The target is the double-strand break reduction protein of Escherichia coli, or possibly one domain of it. Its site spans a face of strands, the adjoining loops and a short helix near the C-terminus.

Target sequence: MYKITATIEKEGGTPTNWTRYSKSKLTKSECEKMLSGKKEAGVSREQKVKLINFNCEKLQSSRIALYSN

Starting binder, an 82-residue minibinder with two helices: SLEAFKKRIRQKINQLMNNFDNKFKNLVQKYDSQFEQIQVEHGGSQALLQKLEKKYTKEAEAVFDEGERVSDKLEALVELLQ

Predicted complex (target, then binder):
């Protein structure tokens, strides 16, 4: 269980803070692909997103996680 | 103005995300307290701890299922706010 935070940058846009909750750990590159618009093939280079201050924080109870092994 | 409108929408998005963050923190607090109680009052009963862990896992997954759905919807709005 993860909280993902970054600042979204793209050309012609104002940098914007972004938060996502995910069951899976995601890399910076995976998040950049997700935010760059998968449905419009051939436009991804013009809508390419870069993330700055990327952070992926695991959210869990440390006490219960020890018993899950 | 447009910039003021965008700022208000960003603030609402941030508040929704903080609500999920708080919901998960409250869930962890609840289960950490019950875990401690089993250790102190029941000698760390493995049967009770396993039951507690299963209940926590189910509730935590439900919170994150909702958090993922909200994240998907709000990401389209973030793109419009740039």
């Amino acid at each position: 269980m993860y909280k993902i935070t970054a600042t979204i940058e793209k050309e012609g846009g104002t940098p914007t803070n972004w938060t996502r909750y995910s069951k899976s750990k995601l890399t910076k590159s995976e998040c950049e692909k997700m935010l760059s618009g998968k449905k419009e093939a051939g436009v991804s280079r013009e809508q390419k997103v870069k993330l700055i201050n990327f952070n992926c924080e695991k959210l869990q109870s440390s006490r219960i996680a020890l018993y899950s092994n | 103005s447009l910039e003021a409108f965008k700022k208000r929408i960003r603030q609402k998005i941030n508040q929704l995300m903080n609500n999920f963050d708080n919901k998960f923190k409250n869930l962890v607090q609840k289960y950490d307290s019950q875990f401690e109680q089993i250790q102190v009052e029941h000698g760390g009963s493995q049967a009770l701890l396993q039951k507690l862990e299963k209940k926590y896992t189910k509730e935590a997954e439900a919170v994150f299922d909702e958090g993922e759905r909200v994240s998907d919807k709000l990401e389209a709005l973030v793109e419009l706010l740039q």

Every structure and binding outcome described here is computed rather than measured. Each round mutates the reference, the best binder so far, and mutations carry forward only where stated.

## Round 1

Q: Binder Gln82 rests against target Lys10. Would you keep or drop tyrosine in its place?

A: Drop it; predicted binding suffers. Tyrosine meets target Thr16 instead, and its ring may suit this spot less than flexible glutamine.

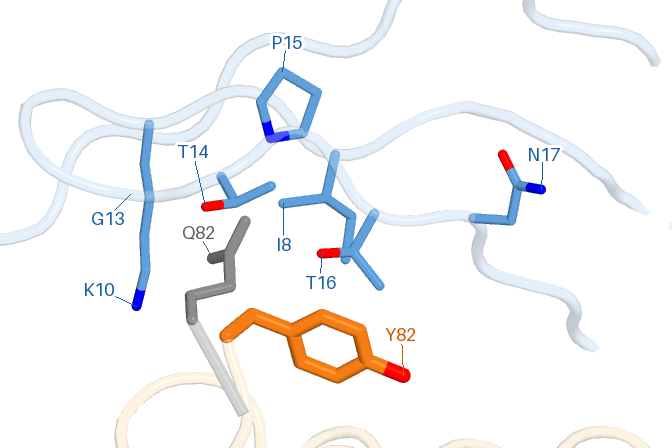
Tyrosine (orange) in place of Gln82 (gray), with target residues including Lys10 and Thr16 in blue. Only one of the repeated predictions is pictured each time, with dashes for its possible hydrogen bonds; the text goes by what most predictions agree on, which may be fewer bonds.

## Round 2

Q: Binder Glu68 touches target Ser22 and Lys23, hydrogen-bonding to the latter's backbone. Is histidine in its place favourable?

A: No, it is predicted to be unfavourable. Histidine bonds to the target's Tyr21 backbone, and the binder shifts, bringing its Lys6 near target Lys10 and Lys39, which probably repel it.

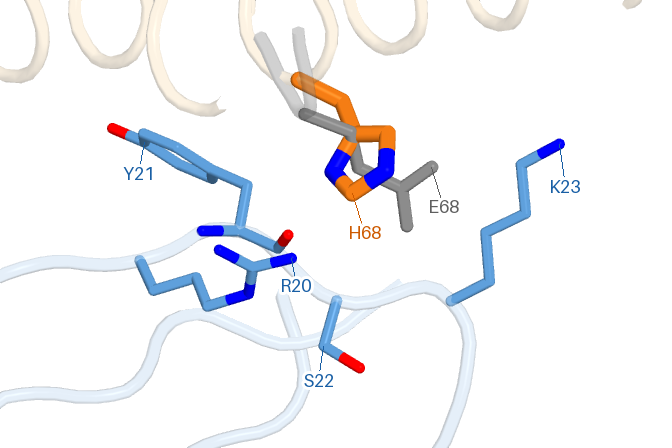
Histidine in place of Glu68, with target Arg20 through Lys23.

## Round 3

Q: Binder Asp65 forms a salt bridge with target Lys23, while Glu79 grazes target Lys10. Do arginine in place of Asp65 and valine in place of Glu79 favour binding or disfavour it?

A: They slightly disfavour it in the prediction. Valine contacts target Leu35 and bonds through its backbone to Lys10, but repulsion between arginine and target Lys23 may outweigh this.

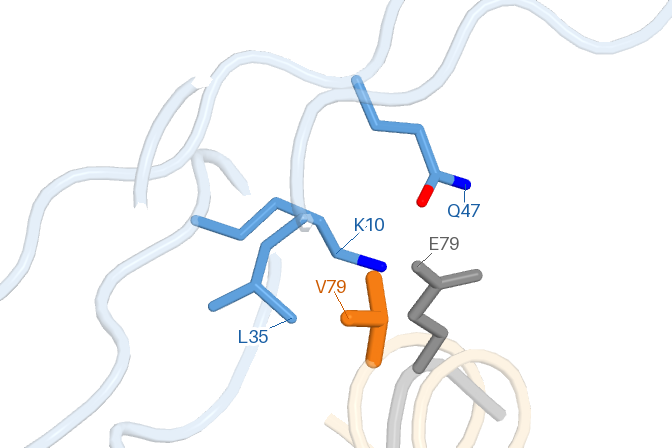
Valine in place of Glu79, with target Lys10, Leu35 and Gln47.

## Round 4

Q: Binder Ala60 brushes target Met1, and Val78 touches target Thr16. With isoleucine in place of each, does the binder hold on as well?

A: No, it is expected to hold less well. Ile60 finds no steady partner, while Ile78 adds target Ile8 and Trp18. Distant contacts with target Ile64 disappear, perhaps offsetting that gain.

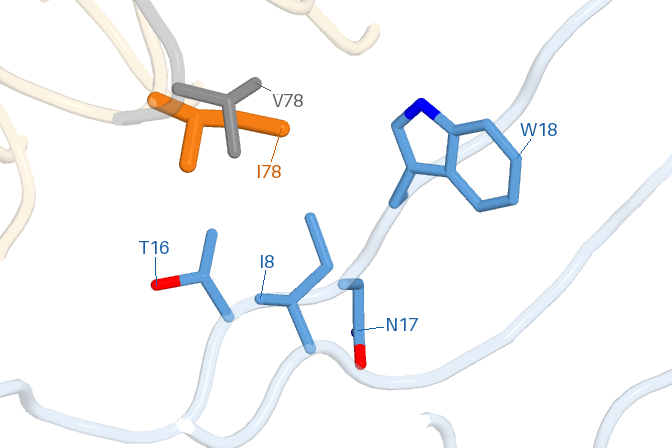
Isoleucine in place of Val78, with target Ile8, Thr16 and Trp18.

## Round 5

Q: Binder Asp21 pairs with target Lys3, and Gln39 hydrogen-bonds to target Tyr67. Would you keep or drop valine in place of Asp21 with tryptophan in place of Gln39?

A: Drop them; predicted binding suffers greatly. No reliable placement emerges. Losing the salt bridge may matter, but neither mutation is tested alone.

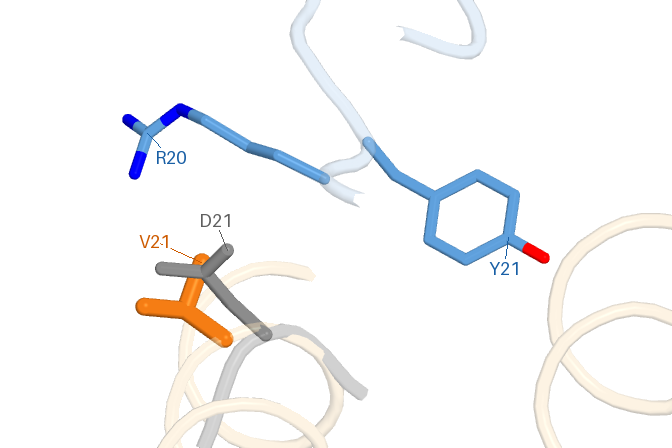
Valine in place of Asp21, the old binder overlaid on the new pose, with target Arg20 and Tyr21.

## Round 6

Q: Binder Glu61 lies against target Met1. Could you say whether lysine in its place is favourable?

A: It is computed to be unfavourable. Lysine makes no lasting contact, and binder Phe64 loses target Tyr2, Tyr21 and Ser22. Positive charge may be unwelcome near target Lys23.

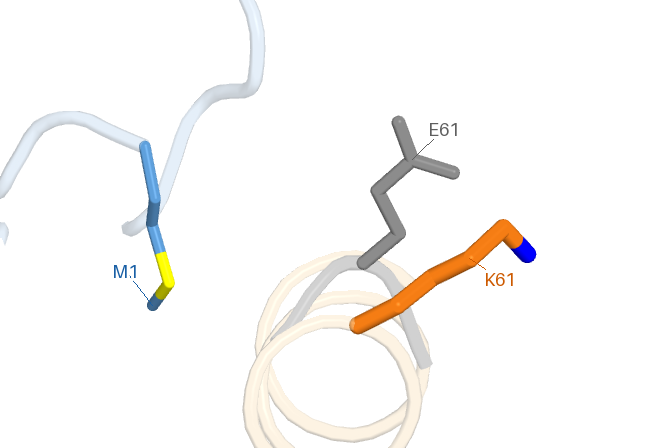
Lysine in place of Glu61, with target Met1.

## Round 7

Q: Binder Phe35 contacts target Arg63, Ile64 and Tyr67. Does valine in its place favour binding or disfavour it?

A: It favours predicted binding, and this variant becomes the reference. Valine touches only target Ile64, while binder Val28 and Asp32 gain target Ser62. The smaller side chain may let these neighbours settle better.

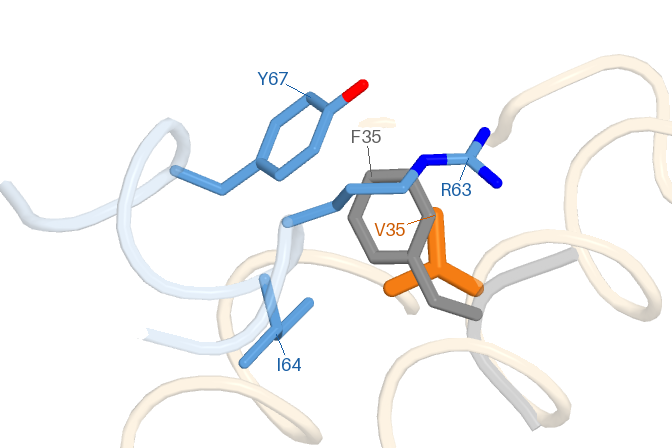
Valine in place of Phe35, with target Arg63, Ile64 and Tyr67.

## Round 8

Q: Binder Tyr31 leans on target Ile64. With glutamine in its place, does the binder hold on as well?

A: No, its predicted hold is far weaker, and its position becomes uncertain. The aromatic ring probably gives target Ile64 hydrophobic cover that glutamine cannot.

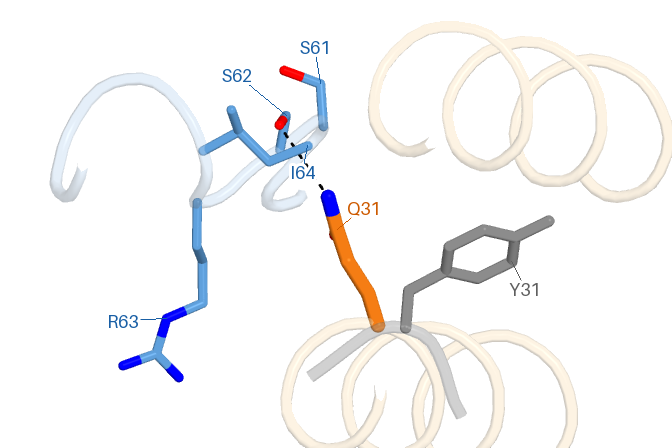
Glutamine in place of Tyr31, the old binder overlaid on the new pose, with target Ser61 through Ile64.

## Round 9

Q: Binder Gln82 now touches target Gly13 and shares a backbone hydrogen bond with Thr14. Would you keep or drop histidine in its place?

A: Drop it; modelled binding suffers. Histidine has no stable partner, and binder Ser71 loses target Arg20 and Tyr21. Again, a ring seems to fit this end poorly.

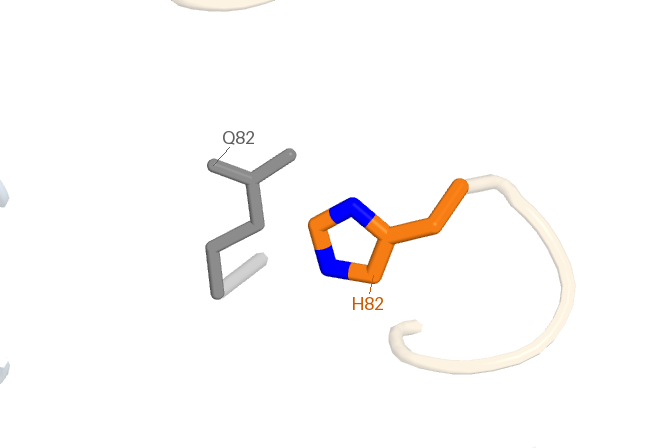
Histidine in place of Gln82, the old binder overlaid on the new pose, with no target residue close enough to draw.

## Round 10

Q: Binder Glu53 touches target Ile64, Tyr67 and Ser68, and Asp65 pairs with target Lys23. Is proline in place of Glu53, with serine in place of Asp65, favourable?

A: No, the prediction is strongly unfavourable. Proline keeps those contacts but probably strains the helix, while serine reduces a salt bridge to a hydrogen bond. Either could contribute.

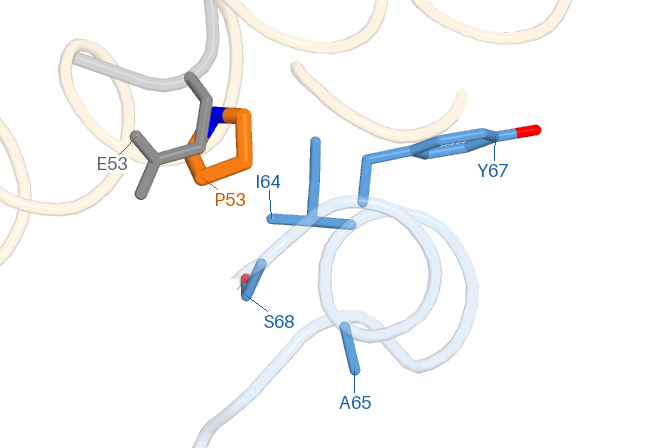
Proline in place of Glu53, with target Ile64, Ala65, Tyr67 and Ser68.

## Round 11

Q: Binder Glu79 only skims target Lys10 and Lys38. Does aspartate in its place favour binding or disfavour it?

A: It strongly disfavours predicted binding, leaving no trustworthy pose. Such faint contacts do not explain so large an effect.

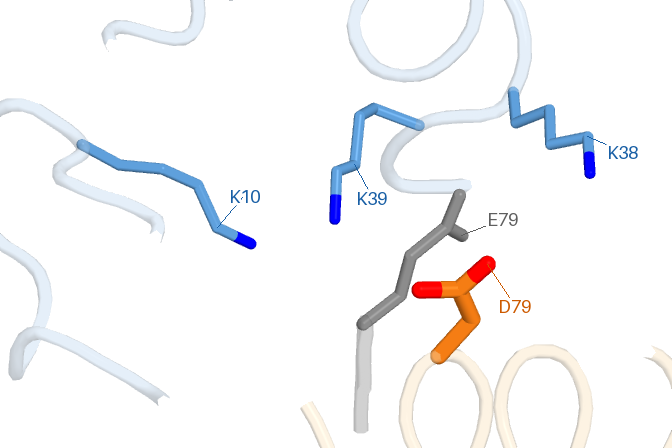
Aspartate in place of Glu79, with target Lys10, Lys38 and Lys39.

## Round 12

Q: Binder Phe20 sits against target Tyr21. With leucine in its place, does the binder hold on as well?

A: No, it is predicted to hold less well. Leucine still touches target Tyr21, so an aromatic partner may simply match that ring better.

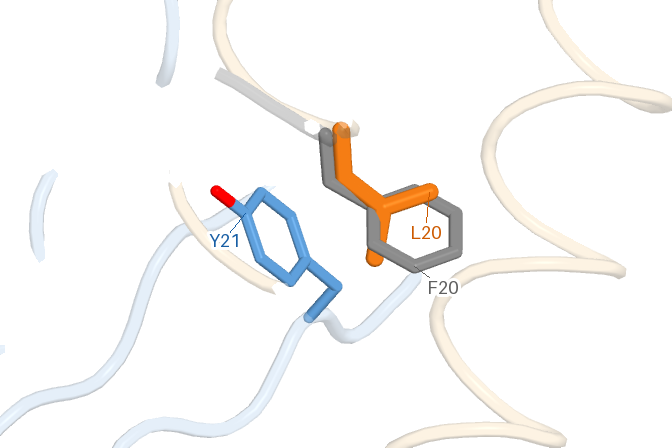
Leucine in place of Phe20, with target Tyr21.

## Round 13

Q: Binder Ala76 has no regular contact with the target. Would you keep or drop lysine in its place?

A: Either way; predicted binding hardly shifts, and the reference stays. Lysine also finds no steady partner, which probably explains the tolerance.

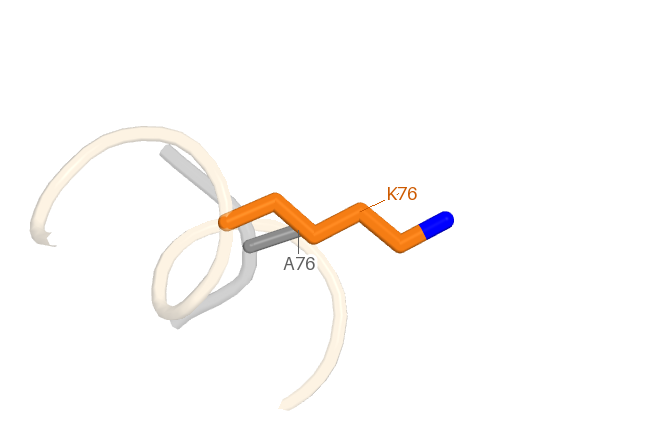
Lysine in place of Ala76, with no target residue close enough to draw.

## Round 14

Q: Binder Glu53 contacts target Ile64, Tyr67 and Ser68. Is isoleucine in its place favourable?

A: No, it is modelled as unfavourable. Isoleucine loses target Ser68, and binder Val28 and Asp32 lose target Ser62. A longer side chain with a polar tip may fit better.

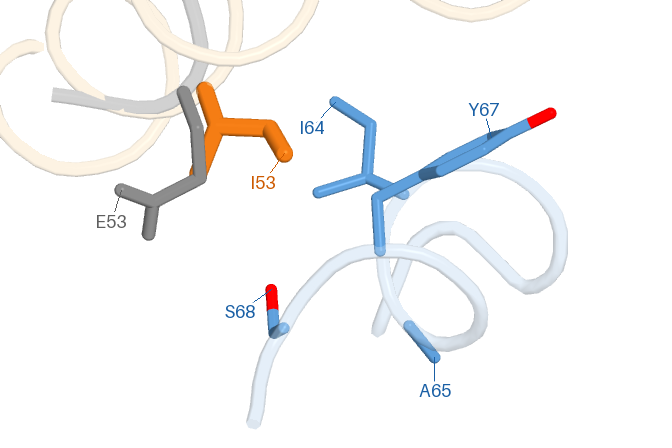
Isoleucine in place of Glu53, with target Ile64, Ala65, Tyr67 and Ser68.

## Round 15

Q: Neither Thr57 nor Leu74 of the binder consistently touches the target. Do aspartate in place of Thr57 and methionine in place of Leu74 favour binding or disfavour it?

A: They greatly favour predicted binding, and both join the reference. Methionine reaches target Thr19 and Tyr21, aspartate has no steady contact, and binder Glu61 gains a salt bridge to target Lys23. The added packing plausibly helps, though the mutations' effects cannot be separated.

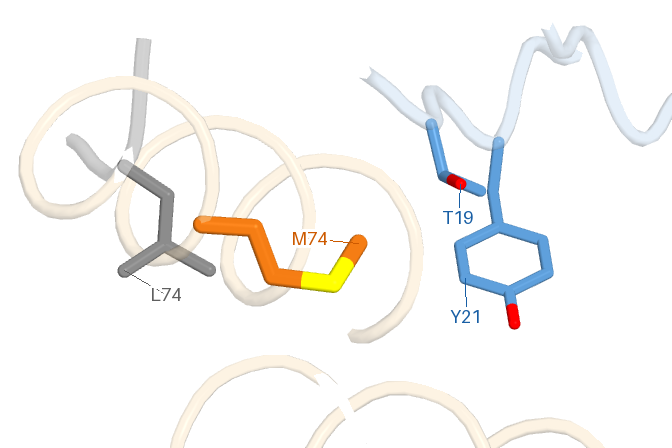
Methionine in place of Leu74, with target Thr19 and Tyr21.

## Round 16

Q: Binder Glu53 now touches target Ile64 and bonds to Ser68; binder Glu75 engages target Trp18, Arg20 and Leu35. With lysine in place of Glu53 and aspartate in place of Glu75, does the binder hold on as well?

A: Yes, even better in the prediction, and both carry forward. Lysine lies along target Ile64 and Tyr67 and bonds to the Ala65 backbone. Aspartate keeps the hydrogen bond to target Trp18 and the salt bridge to Arg20, adding another to Lys38. Either mutation could account for the gain.

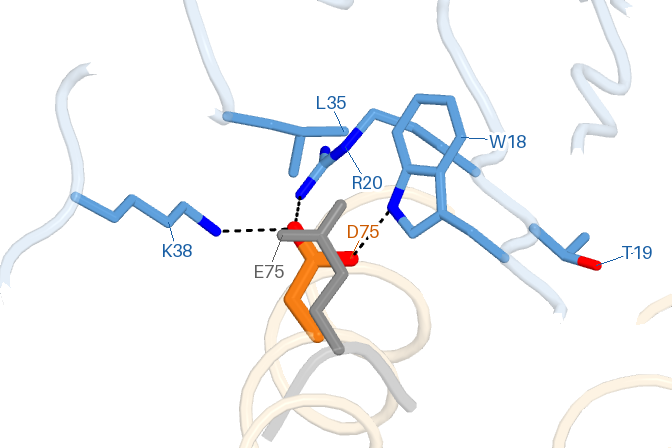
Aspartate in place of Glu75, with target Trp18, Arg20 and Lys38.

## Round 17

Q: Binder Ser71 touches target Arg20 and bonds to the Tyr21 backbone; binder Asp75 engages target Trp18, Arg20 and Lys38. Would you keep or drop tryptophan in place of each?

A: Drop them; predicted binding suffers greatly. Binder Trp71 meets target Arg20 and Lys38, and Trp75 meets target Lys10, Leu35 and Lys38. This packing apparently cannot replace the lost hydrogen bonds and salt bridges.

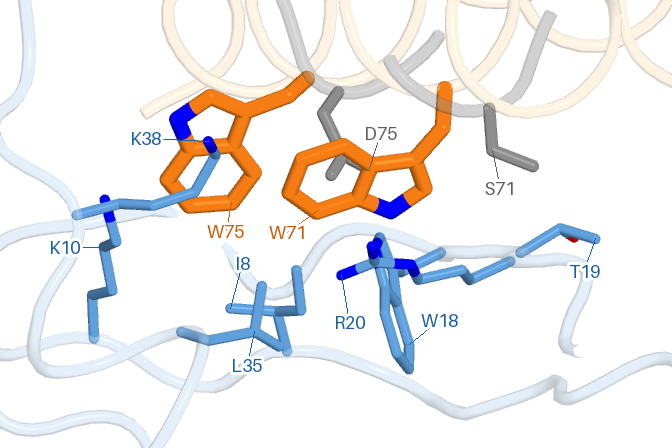
Tryptophans in place of Ser71 and Asp75, with target Lys10, Trp18, Arg20, Leu35 and Lys38.

## What the target wants

The best design comes from round 16 and is predicted to bind far better than the start. It carries Val35, Lys53, Asp57, Met74 and Asp75.

Final sequence: SLEAFKKRIRQKINQLMNNFDNKFKNLVQKYDSQVEQIQVEHGGSQALLQKLKKKYDKEAEAVFDEGERVSDKMDALVELLQ

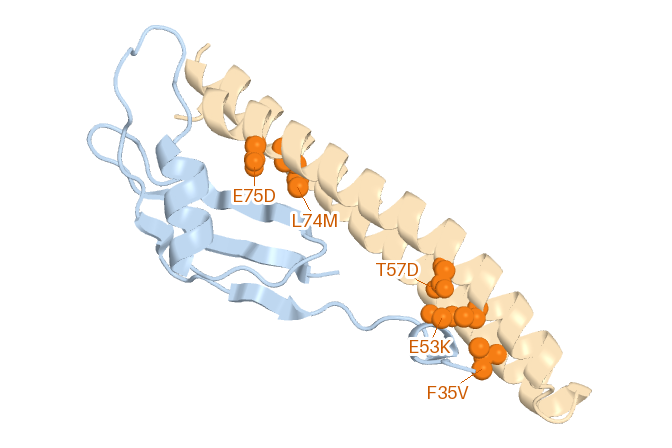
The final complex, with the target pale blue, the binder pale orange and side chains that differ from the start as orange spheres.

Along the target's strands, the predictions favour hydrophobic packing on Thr19 and Tyr21, supplied by binder Met17, aromatic Phe20 and Met74, with small Ser71 bonding to the target backbone. Around this patch they favour acids facing the target's basic residues: binder Asp21 with Lys3, Glu61 and Asp65 with Lys23, Asp72 with Arg20, and Asp75 with Arg20 and Lys38.

At the target's helix, they favour aromatic Tyr31, compact Val35 and long, polar-tipped Lys53 on the binder, all against target Ile64. Support for binder Lys53, Asp57, Met74 and Asp75 comes only from paired mutations.

On the binder, the predictions disfavour lysine at 61, histidine at 68, isoleucine at 53, aspartate at 79, rings at 82, and loss of the rings at 20 or 31. Paired mutations also caution against proline at 53, loss of the acids at 21 or 65, and bulky residues at 71 and 75.